# Shaping a minibinder against a GyrI-like protein

The starting design is a helical minibinder of 77 residues, set against a GyrI-like domain-containing protein from Variovorax. All structures and outcomes here come from computation, and none from measurement.

Target sequence: MTPHLERLDSFYISGLTEQTCIAAERDPASARVEQLWLRFFEEDAYERPQRTPDPRLFGVYTRRGAAGPGSFEVTAGVAVHEGTPLVQVEGGEYLVFSGRGPMPALVHALWQEADAYFERHPELRRRFRSDFEAYSGPEQVALHIGVERAPVAV

Starting binder: MKKYSKELRRLLKIYEKMIRYFYKYFGPFPFSSYSPEGFEFNYPFRKGLAEQFKKEGIELDEEEAKKLNEEILKKFQ

The predicted pose of the binder on its target:
């Protein structure tokens, strides 16, 4: 598929956050991202006092490498006007990879497609601040990958 | 009576909450799965309902899976 470029204003997410790493996510016994989403629904974590009208659910990936190689934080949450604690999705440009299909296979395939896309387009620079999944249905997600600037022809 | 284990009932309730959320905010959607794969792939977690059924030795044929899914979905009609 061909992703499209979007420019976004910054916004805030509130919800449940987990610290994990790539190695932990490969092992079913230590994986945390899937358990985070189970907890999110089990605890009704989408009910936040300062929610915006945006009904989407967000998986936000931040702080890559902050706790060591391959580390990151993931937040399962909703868009909010304000509150504490907050996770900020920075304003800027994002490449958007969207699809429909059963989860989690769909979202995993979108990440793989994004990785392949950046390998084929070395002129693109990932920003590595916030990347996020925006869910608008049980089988619908848009993966947003932060980029430094609009692509320029080489 | 207890047809399903505590863990299966927990997973079914989580699945129901997810469907209820999306139905409430995005309206009715053509979401239907009558296979064990549909149950597994419709959760954003590693342990699909189908995998948990298999782990507990509960085998659902296609007819049984369809019936269970219909019971869950009719709560939103």
């Amino acid at each position: 598929m061909t992703p499209h470029l979007e420019r976004l204003d910054s916004f805030y997410i509130s919800g449940l956050t987990e610290q994990t790493c790539i190695a932990a996510e490969r092992d079913p016994a230590s994986a945390r991202v899937e358990q985070l989403w189970l907890r999110f629904f089990e605890e009704d974590a989408y009910e936040r006092p300062q929610r915006t009208p945006d009904p989407r659910l967000f998986g936000v990936y931040t702080r890559r490498g902050a706790a060591g190689p391959g580390s990151f934080e993931v937040t399962a949450g909703v868009a909010v006007h304000e509150g504490t604690p907050l996770v900020q999705v920075e304003g800027g440009e994002y490449l958007v990879f969207s699809g429909r299909g059963p989860m989690p296979a769909l979202v995993h395939a979108l990440w793989q497609e994004a990785d392949a896309y950046f390998e084929r387009h070395p002129e693109l620079r990932r920003r590595f601040r916030s990347d996020f999944e925006a869910y608008s249905g049980p089988e619908q997600v848009a993966l947003h990958i932060g980029v430094e600037r609009a692509p320029v022809a080489v | 009576m207890k047809k399903y284990s505590k863990e299966l009932r927990r997973l079914l309730k989580i699945y129901e909450k997810m469907i209820r959320y999306f139905y409430k905010y995005f309206g009715p959607f053509p979401f239907s799965s009558y296979s064990p794969e549909g149950f597994e792939f419709n959760y954003p977690f590693r342990k699909g309902l189908a995998e948990q059924f298999k782990k507990e030795g509960i085998e659902l044929d296609e007819e049984e899976a369809k019936k269970l899914n219909e019971e869950i979905l009719k709560k939103f009609q």

The binder's first helix runs along the target's Leu38, Phe41 and Glu42, then brings Tyr21 and Phe22 against the target's Leu57 and nearby loops. Its second helix meets the target's Pro138, and its third lies by the target's Glu34. Each step makes one or more swaps in the incumbent, the best binder so far.

## The first helix and its neighbours

Step 1 combines Met18 to Phe, Phe31 to Tyr and Tyr43 to Ile, and is predicted to be tolerated. Phe18 keeps the contact with the target's Phe41 and reaches its Pro138, which Tyr31 lets go. Position 43, in a binder loop, only grazes the target either way.

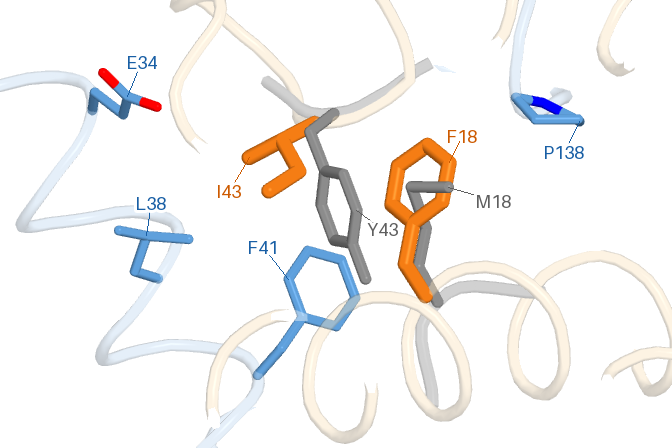
Tyr43 to Ile and Met18 to Phe near the target's Glu34, Leu38, Phe41 and Pro138, with old side chains gray, new ones orange and target residues blue. These views use one predicted model apiece and draw its polar contacts as dashes; a bond that most other predictions lack is treated as absent in the text.

Step 2, Met18 to Gln alone, leaves the modelled interface about level. Glutamine rests on the target's Phe41 as methionine does, so a polar tip seems acceptable in this setting.

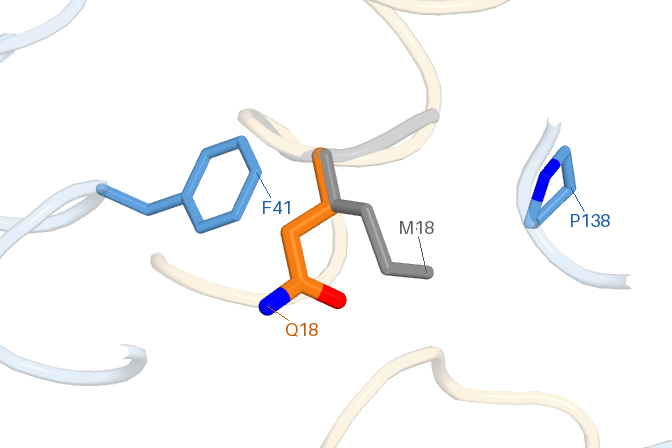
Met18 to Gln beside the target's Phe41 and Pro138.

With Ile14 to Met, Tyr21 to Val and Phe31 to His, step 3 comes out far behind in the prediction. The binder has no reliable placement, so there are no new contacts to read. In the incumbent, Tyr21 packs against the target's Tyr46 and Leu57 and hydrogen-bonds to its Arg51 and Pro55 backbone. Valine could hardly do all that, but any of the swaps may contribute.

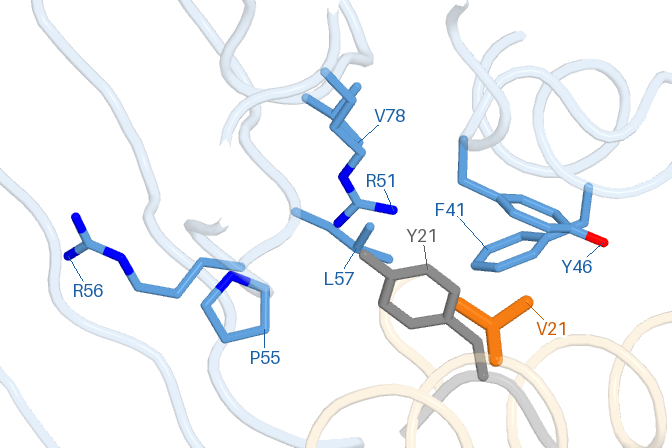
Tyr21 to Val among the target's Tyr46, Arg51, Pro55 and Leu57.

Step 4 brings Met18 to Ile, Phe22 to Trp and Phe26 to Tyr, with little predicted change. Ile18 still meets the target's Phe41, and Trp22 covers the same patch, the target's Leu57 and Tyr135 through Pro138. Tyr26 gains a hydrogen bond to the target's Ser136 backbone but leaves its Arg56.

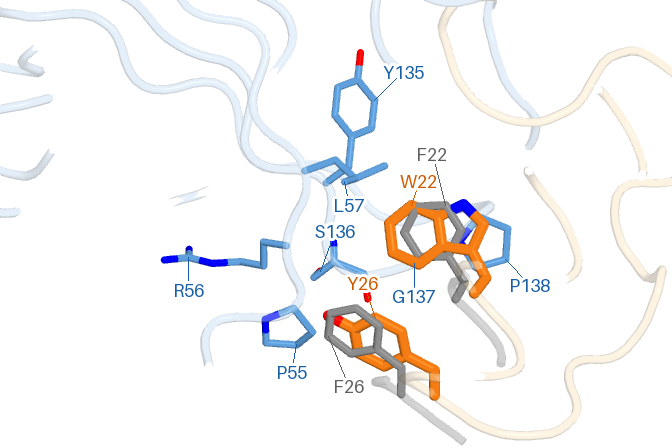
Phe22 to Trp and Phe26 to Tyr by the target's Pro55, Arg56, Leu57 and Tyr135 through Pro138.

## The third helix and the first helix's polar contacts

Step 5 pairs Tyr43 to Phe with Arg46 to Gly, and the modelled interface improves, giving a new incumbent. Phe43 only brushes the target's Met103, while position 46, in the third helix, loses a backbone hydrogen bond to the target's Glu34. These contacts do not explain the gain, and neither swap can be credited alone.

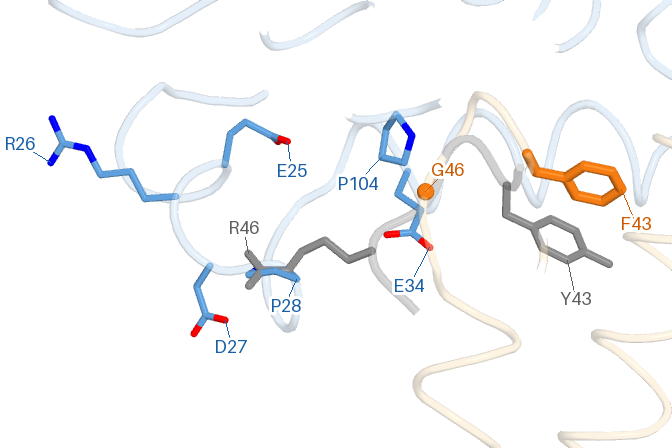
Tyr43 to Phe and Arg46 to Gly, with the target's Glu34 and Pro104 among the residues drawn.

Tyr21 to Gly, in step 6, makes the modelled interaction much weaker. The packing against the target's Phe41, Arg51 and Leu57 goes, as do the hydrogen bonds, leaving a faint touch on its Tyr46. Tyrosine probably suits this site because it offers both a broad ring and a hydroxyl, and its loss could also account for step 3.

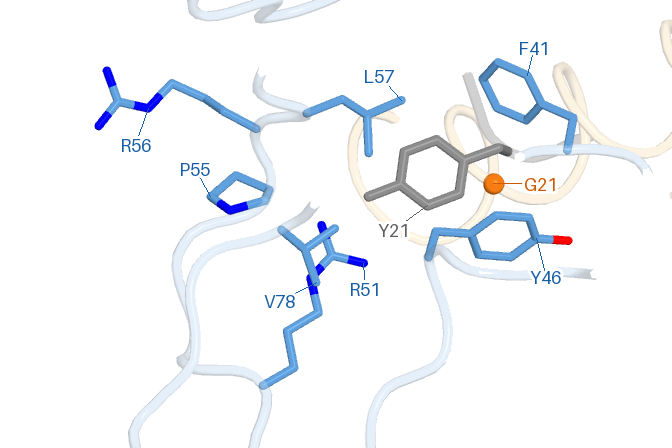
Tyr21 to Gly among the target's Phe41, Tyr46, Arg51, Pro55 and Leu57.

Step 7 tries Asn42 to Leu with Gly48 to Ala and comes out even in the prediction. Leu42, in the binder's loop, scarcely reaches the target's Met103, and Ala48 keeps glycine's backbone hydrogen bond to the target's Glu34. New hydrogen bonds to the target's Glu139 and Met103 bring no clear benefit.

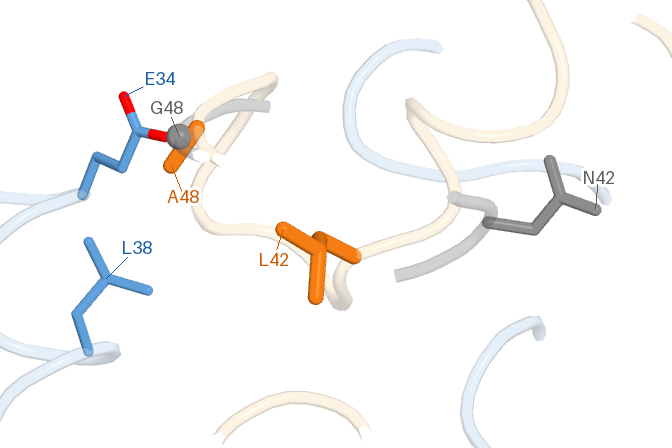
Gly48 to Ala and Asn42 to Leu, with the target's Glu34 and Leu38.

Met18 to Gln and Lys47 to Tyr, together in step 8, are predicted to be tolerated. Gln18 stays on the target's Phe41, and Tyr47 adds the target's Glu34 to lysine's contact with Pro104. The incumbent stands.

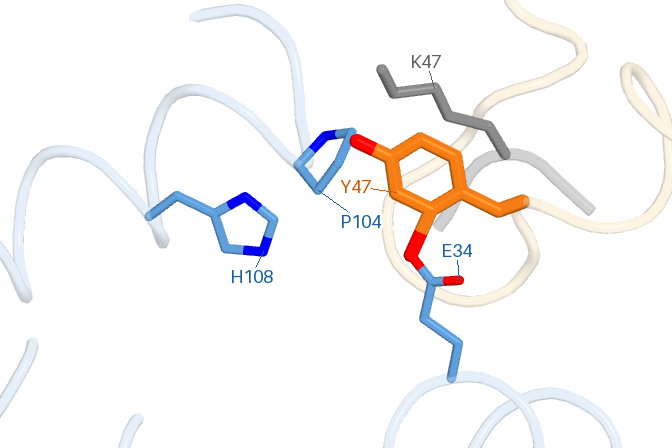
Lys47 to Tyr near the target's Glu34, Pro104 and His108.

In step 9, Lys17 to Pro, the modelled interface deteriorates sharply. Lysine forms a salt bridge with the target's Asp44 and a hydrogen bond to its Glu42 backbone, whereas proline merely rests on its Phe41. The binder's Arg10 and Ile14 also lose the target's Glu42. Proline removes a well-placed charge and probably distorts the first helix too.

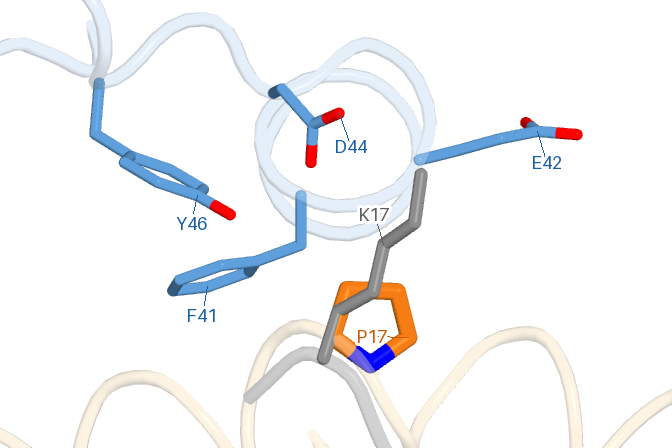
Lys17 to Pro beside the target's Phe41, Glu42, Asp44 and Tyr46.

## The loop and the start of the third helix

Step 10 makes Asn42 to Leu, Pro44 to Trp and Gly48 to Ala, and comes out ahead in the prediction, becoming the incumbent. Where proline touches the target's Met103 and Tyr135, tryptophan reaches its Val33, Glu34, Trp37, Pro104 and Val107 and hydrogen-bonds to Tyr135. A large ring with an NH donor suits this mostly nonpolar site. Leu42 now lies on the target's Pro138 and Glu139, and Phe43 also engages Pro138, while Ala48 loosens from the target's Glu34. Since step 7 is the same design without Trp44, the tryptophan makes the difference, though it may need its companions.

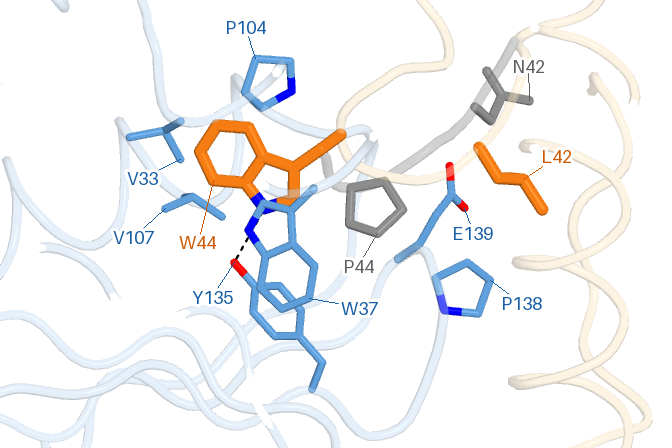
Pro44 to Trp and Asn42 to Leu among the target's Val33, Trp37, Pro104, Val107, Tyr135, Pro138 and Glu139.

Step 11, Phe43 to Gly, is predicted to be damaging. By now the ring packs against the target's Trp37, Phe41, Met103, Tyr135 and Pro138, with a backbone hydrogen bond to the last. Glycine only skims the target's Met103 and Pro104, so lost nonpolar packing is the likely cost.

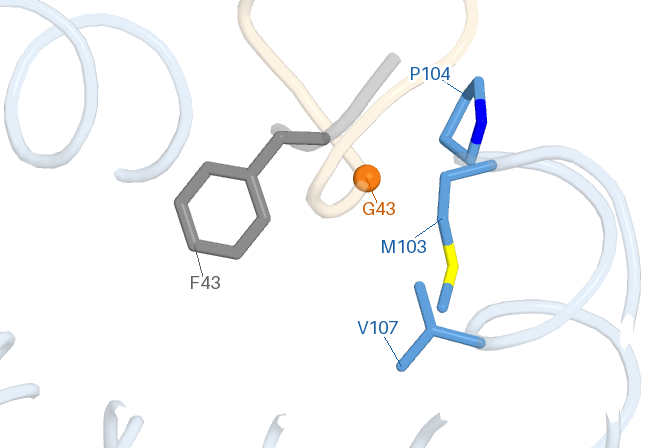
Phe43 to Gly near the target's Met103, Pro104 and Val107, with the old binder laid onto the new pose.

With Phe45 to Val in step 12, the modelled interaction gets stronger, and the swap is carried forward. Valine gives up the target's Trp37 but keeps its Leu38 and Phe41. Meanwhile the binder's Lys47 settles on the target's Pro104, and Ala48 on its Glu34 and Leu38. The smaller side chain may let the third helix sit more snugly.

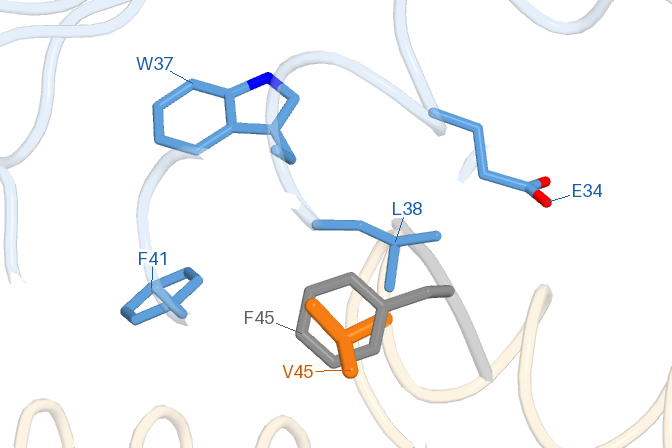
Phe45 to Val against the target's Glu34, Trp37, Leu38 and Phe41.

## Around the target's Phe41 and Pro138

Step 13 joins Met18 to Gln with Ser32 to Thr and comes out behind in the prediction. Gln18 keeps the target's Phe41, and Thr32, in the second helix, gains a hydrogen bond to its Glu139. However, the binder's Leu42 comes off that glutamate and Phe43 off the target's Pro138.

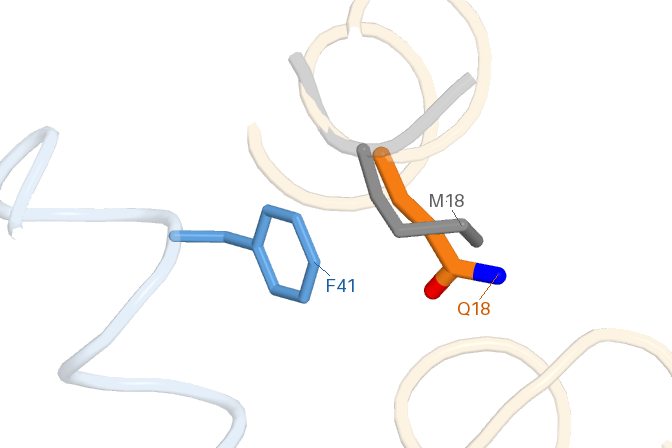
Met18 to Gln beside the target's Phe41.

In step 14, Met18 to Gln by itself, the modelled interface deteriorates. The same loop contacts vanish, so those losses do not require Thr32. The swap is harmless in step 2, which suggests that the remodelled loop is sensitive to position 18, although glutamine's own contact with the target's Phe41 persists.

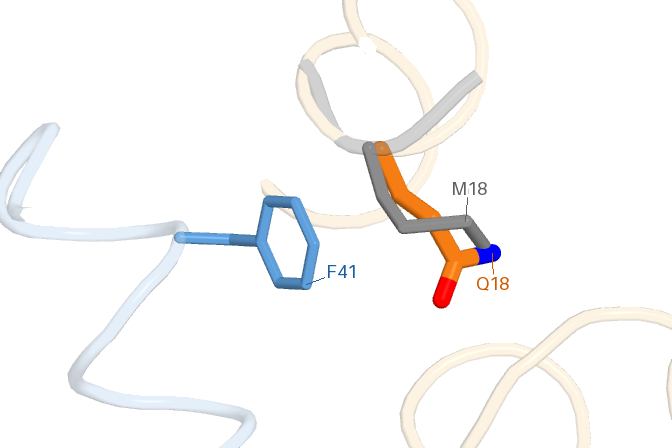
Met18 to Gln, with the target's Phe41 drawn.

Step 15 combines Met18 to Gln, Ile19 to Leu, Phe43 to Gly and Lys47 to Tyr, and is predicted to be advantageous; all are carried forward. Gln18 stays on the target's Phe41, and position 19 has no lasting contact before or after. Gly43 trades ring packing for a backbone hydrogen bond to the target's Glu139, and Tyr47 spreads over its Glu34, Met103 and Pro104. The binder's Tyr34 reaches the target's Gly137 and Pro138, and an unfavorable approach between the binder's Glu51 and the target's Glu34 disappears.

Gln18 and Gly43 each set back an earlier incumbent when tried alone. Perhaps glutamine is easier to accommodate once the ring at 43 is gone, but no swap is isolated here.

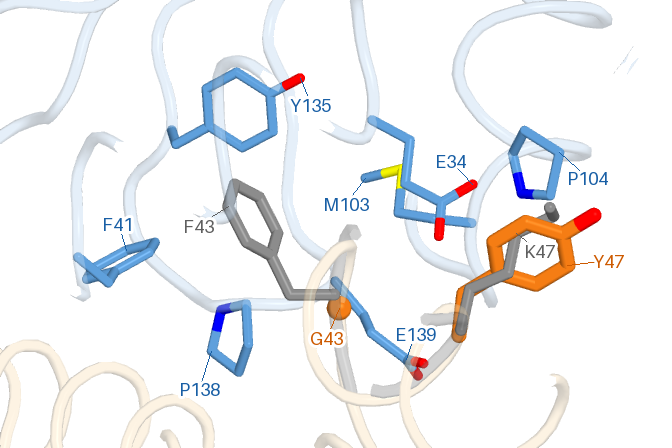
Phe43 to Gly and Lys47 to Tyr among the target's Glu34, Phe41, Met103, Pro104, Tyr135, Pro138 and Glu139.

## The acidic edges

Step 16, Tyr47 to Asn, leaves the modelled interaction about as strong, and the incumbent stays. Asparagine hydrogen-bonds to the target's Glu34 and keeps its Met103 while giving up Pro104. A polar contact can apparently stand in for the ring.

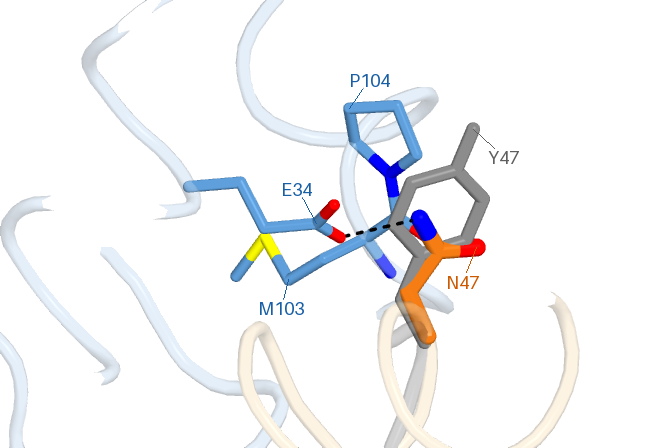
Tyr47 to Asn near the target's Glu34, Met103 and Pro104.

Arg10 to Lys, Lys17 to His and Tyr25 to Leu make up step 17, which falls far behind in the prediction. Lys10 hardly reaches the target's Glu42, and His17, probably uncharged, replaces the salt bridge to its Asp44 with a hydrogen bond. Leu25 keeps the contact with the target's Pro55. Losing these charge pairs is a plausible cause, though the swaps cannot be separated.

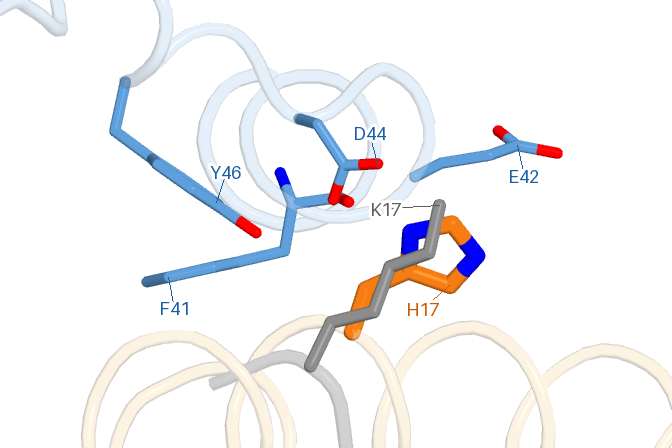
Lys17 to His beside the target's Phe41, Glu42, Asp44 and Tyr46.

## What the target wants

The best design is that of step 15, which comes out far ahead of the start in the prediction and has a confidently modelled interface.

Its sequence: MKKYSKELRRLLKIYEKQLRYFYKYFGPFPFSSYSPEGFEFLGWVGYALAEQFKKEGIELDEEEAKKLNEEILKKFQ

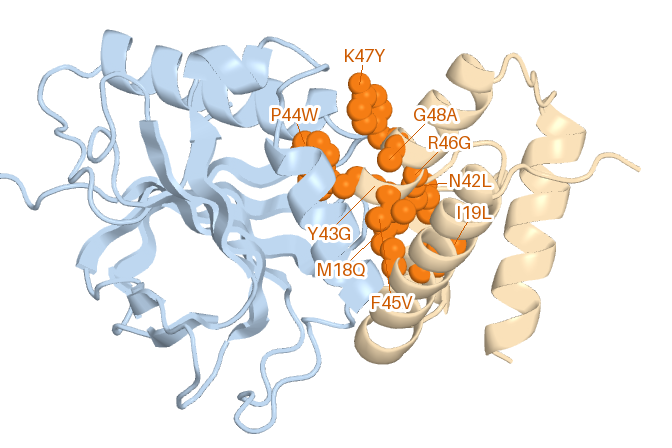
The final complex, with the target pale blue, the binder pale orange and side chains that differ from the start as orange spheres.

On the binder's first helix, the predictions favor Tyr21 for packing and hydrogen bonding around the target's Tyr46, Arg51 and Pro55, with Arg10 and Lys17 facing the target's Glu42 and Asp44. Nonpolar residues at 11 and 14 cover the target's Leu38, and aromatic rings at 22 and 26 lie by its Ser136, though neither pair is tested in isolation.

On the third helix, they favor a large tryptophan at 44, against the target's Trp37, Val107 and Tyr135, beside a compact valine at 45. Position 47 accepts tyrosine or asparagine, while 18 and 43 depend on their surroundings and are best judged together. The predictions argue against shrinking Tyr21, placing proline at 17, or giving up the salt bridges to the target's acidic edge.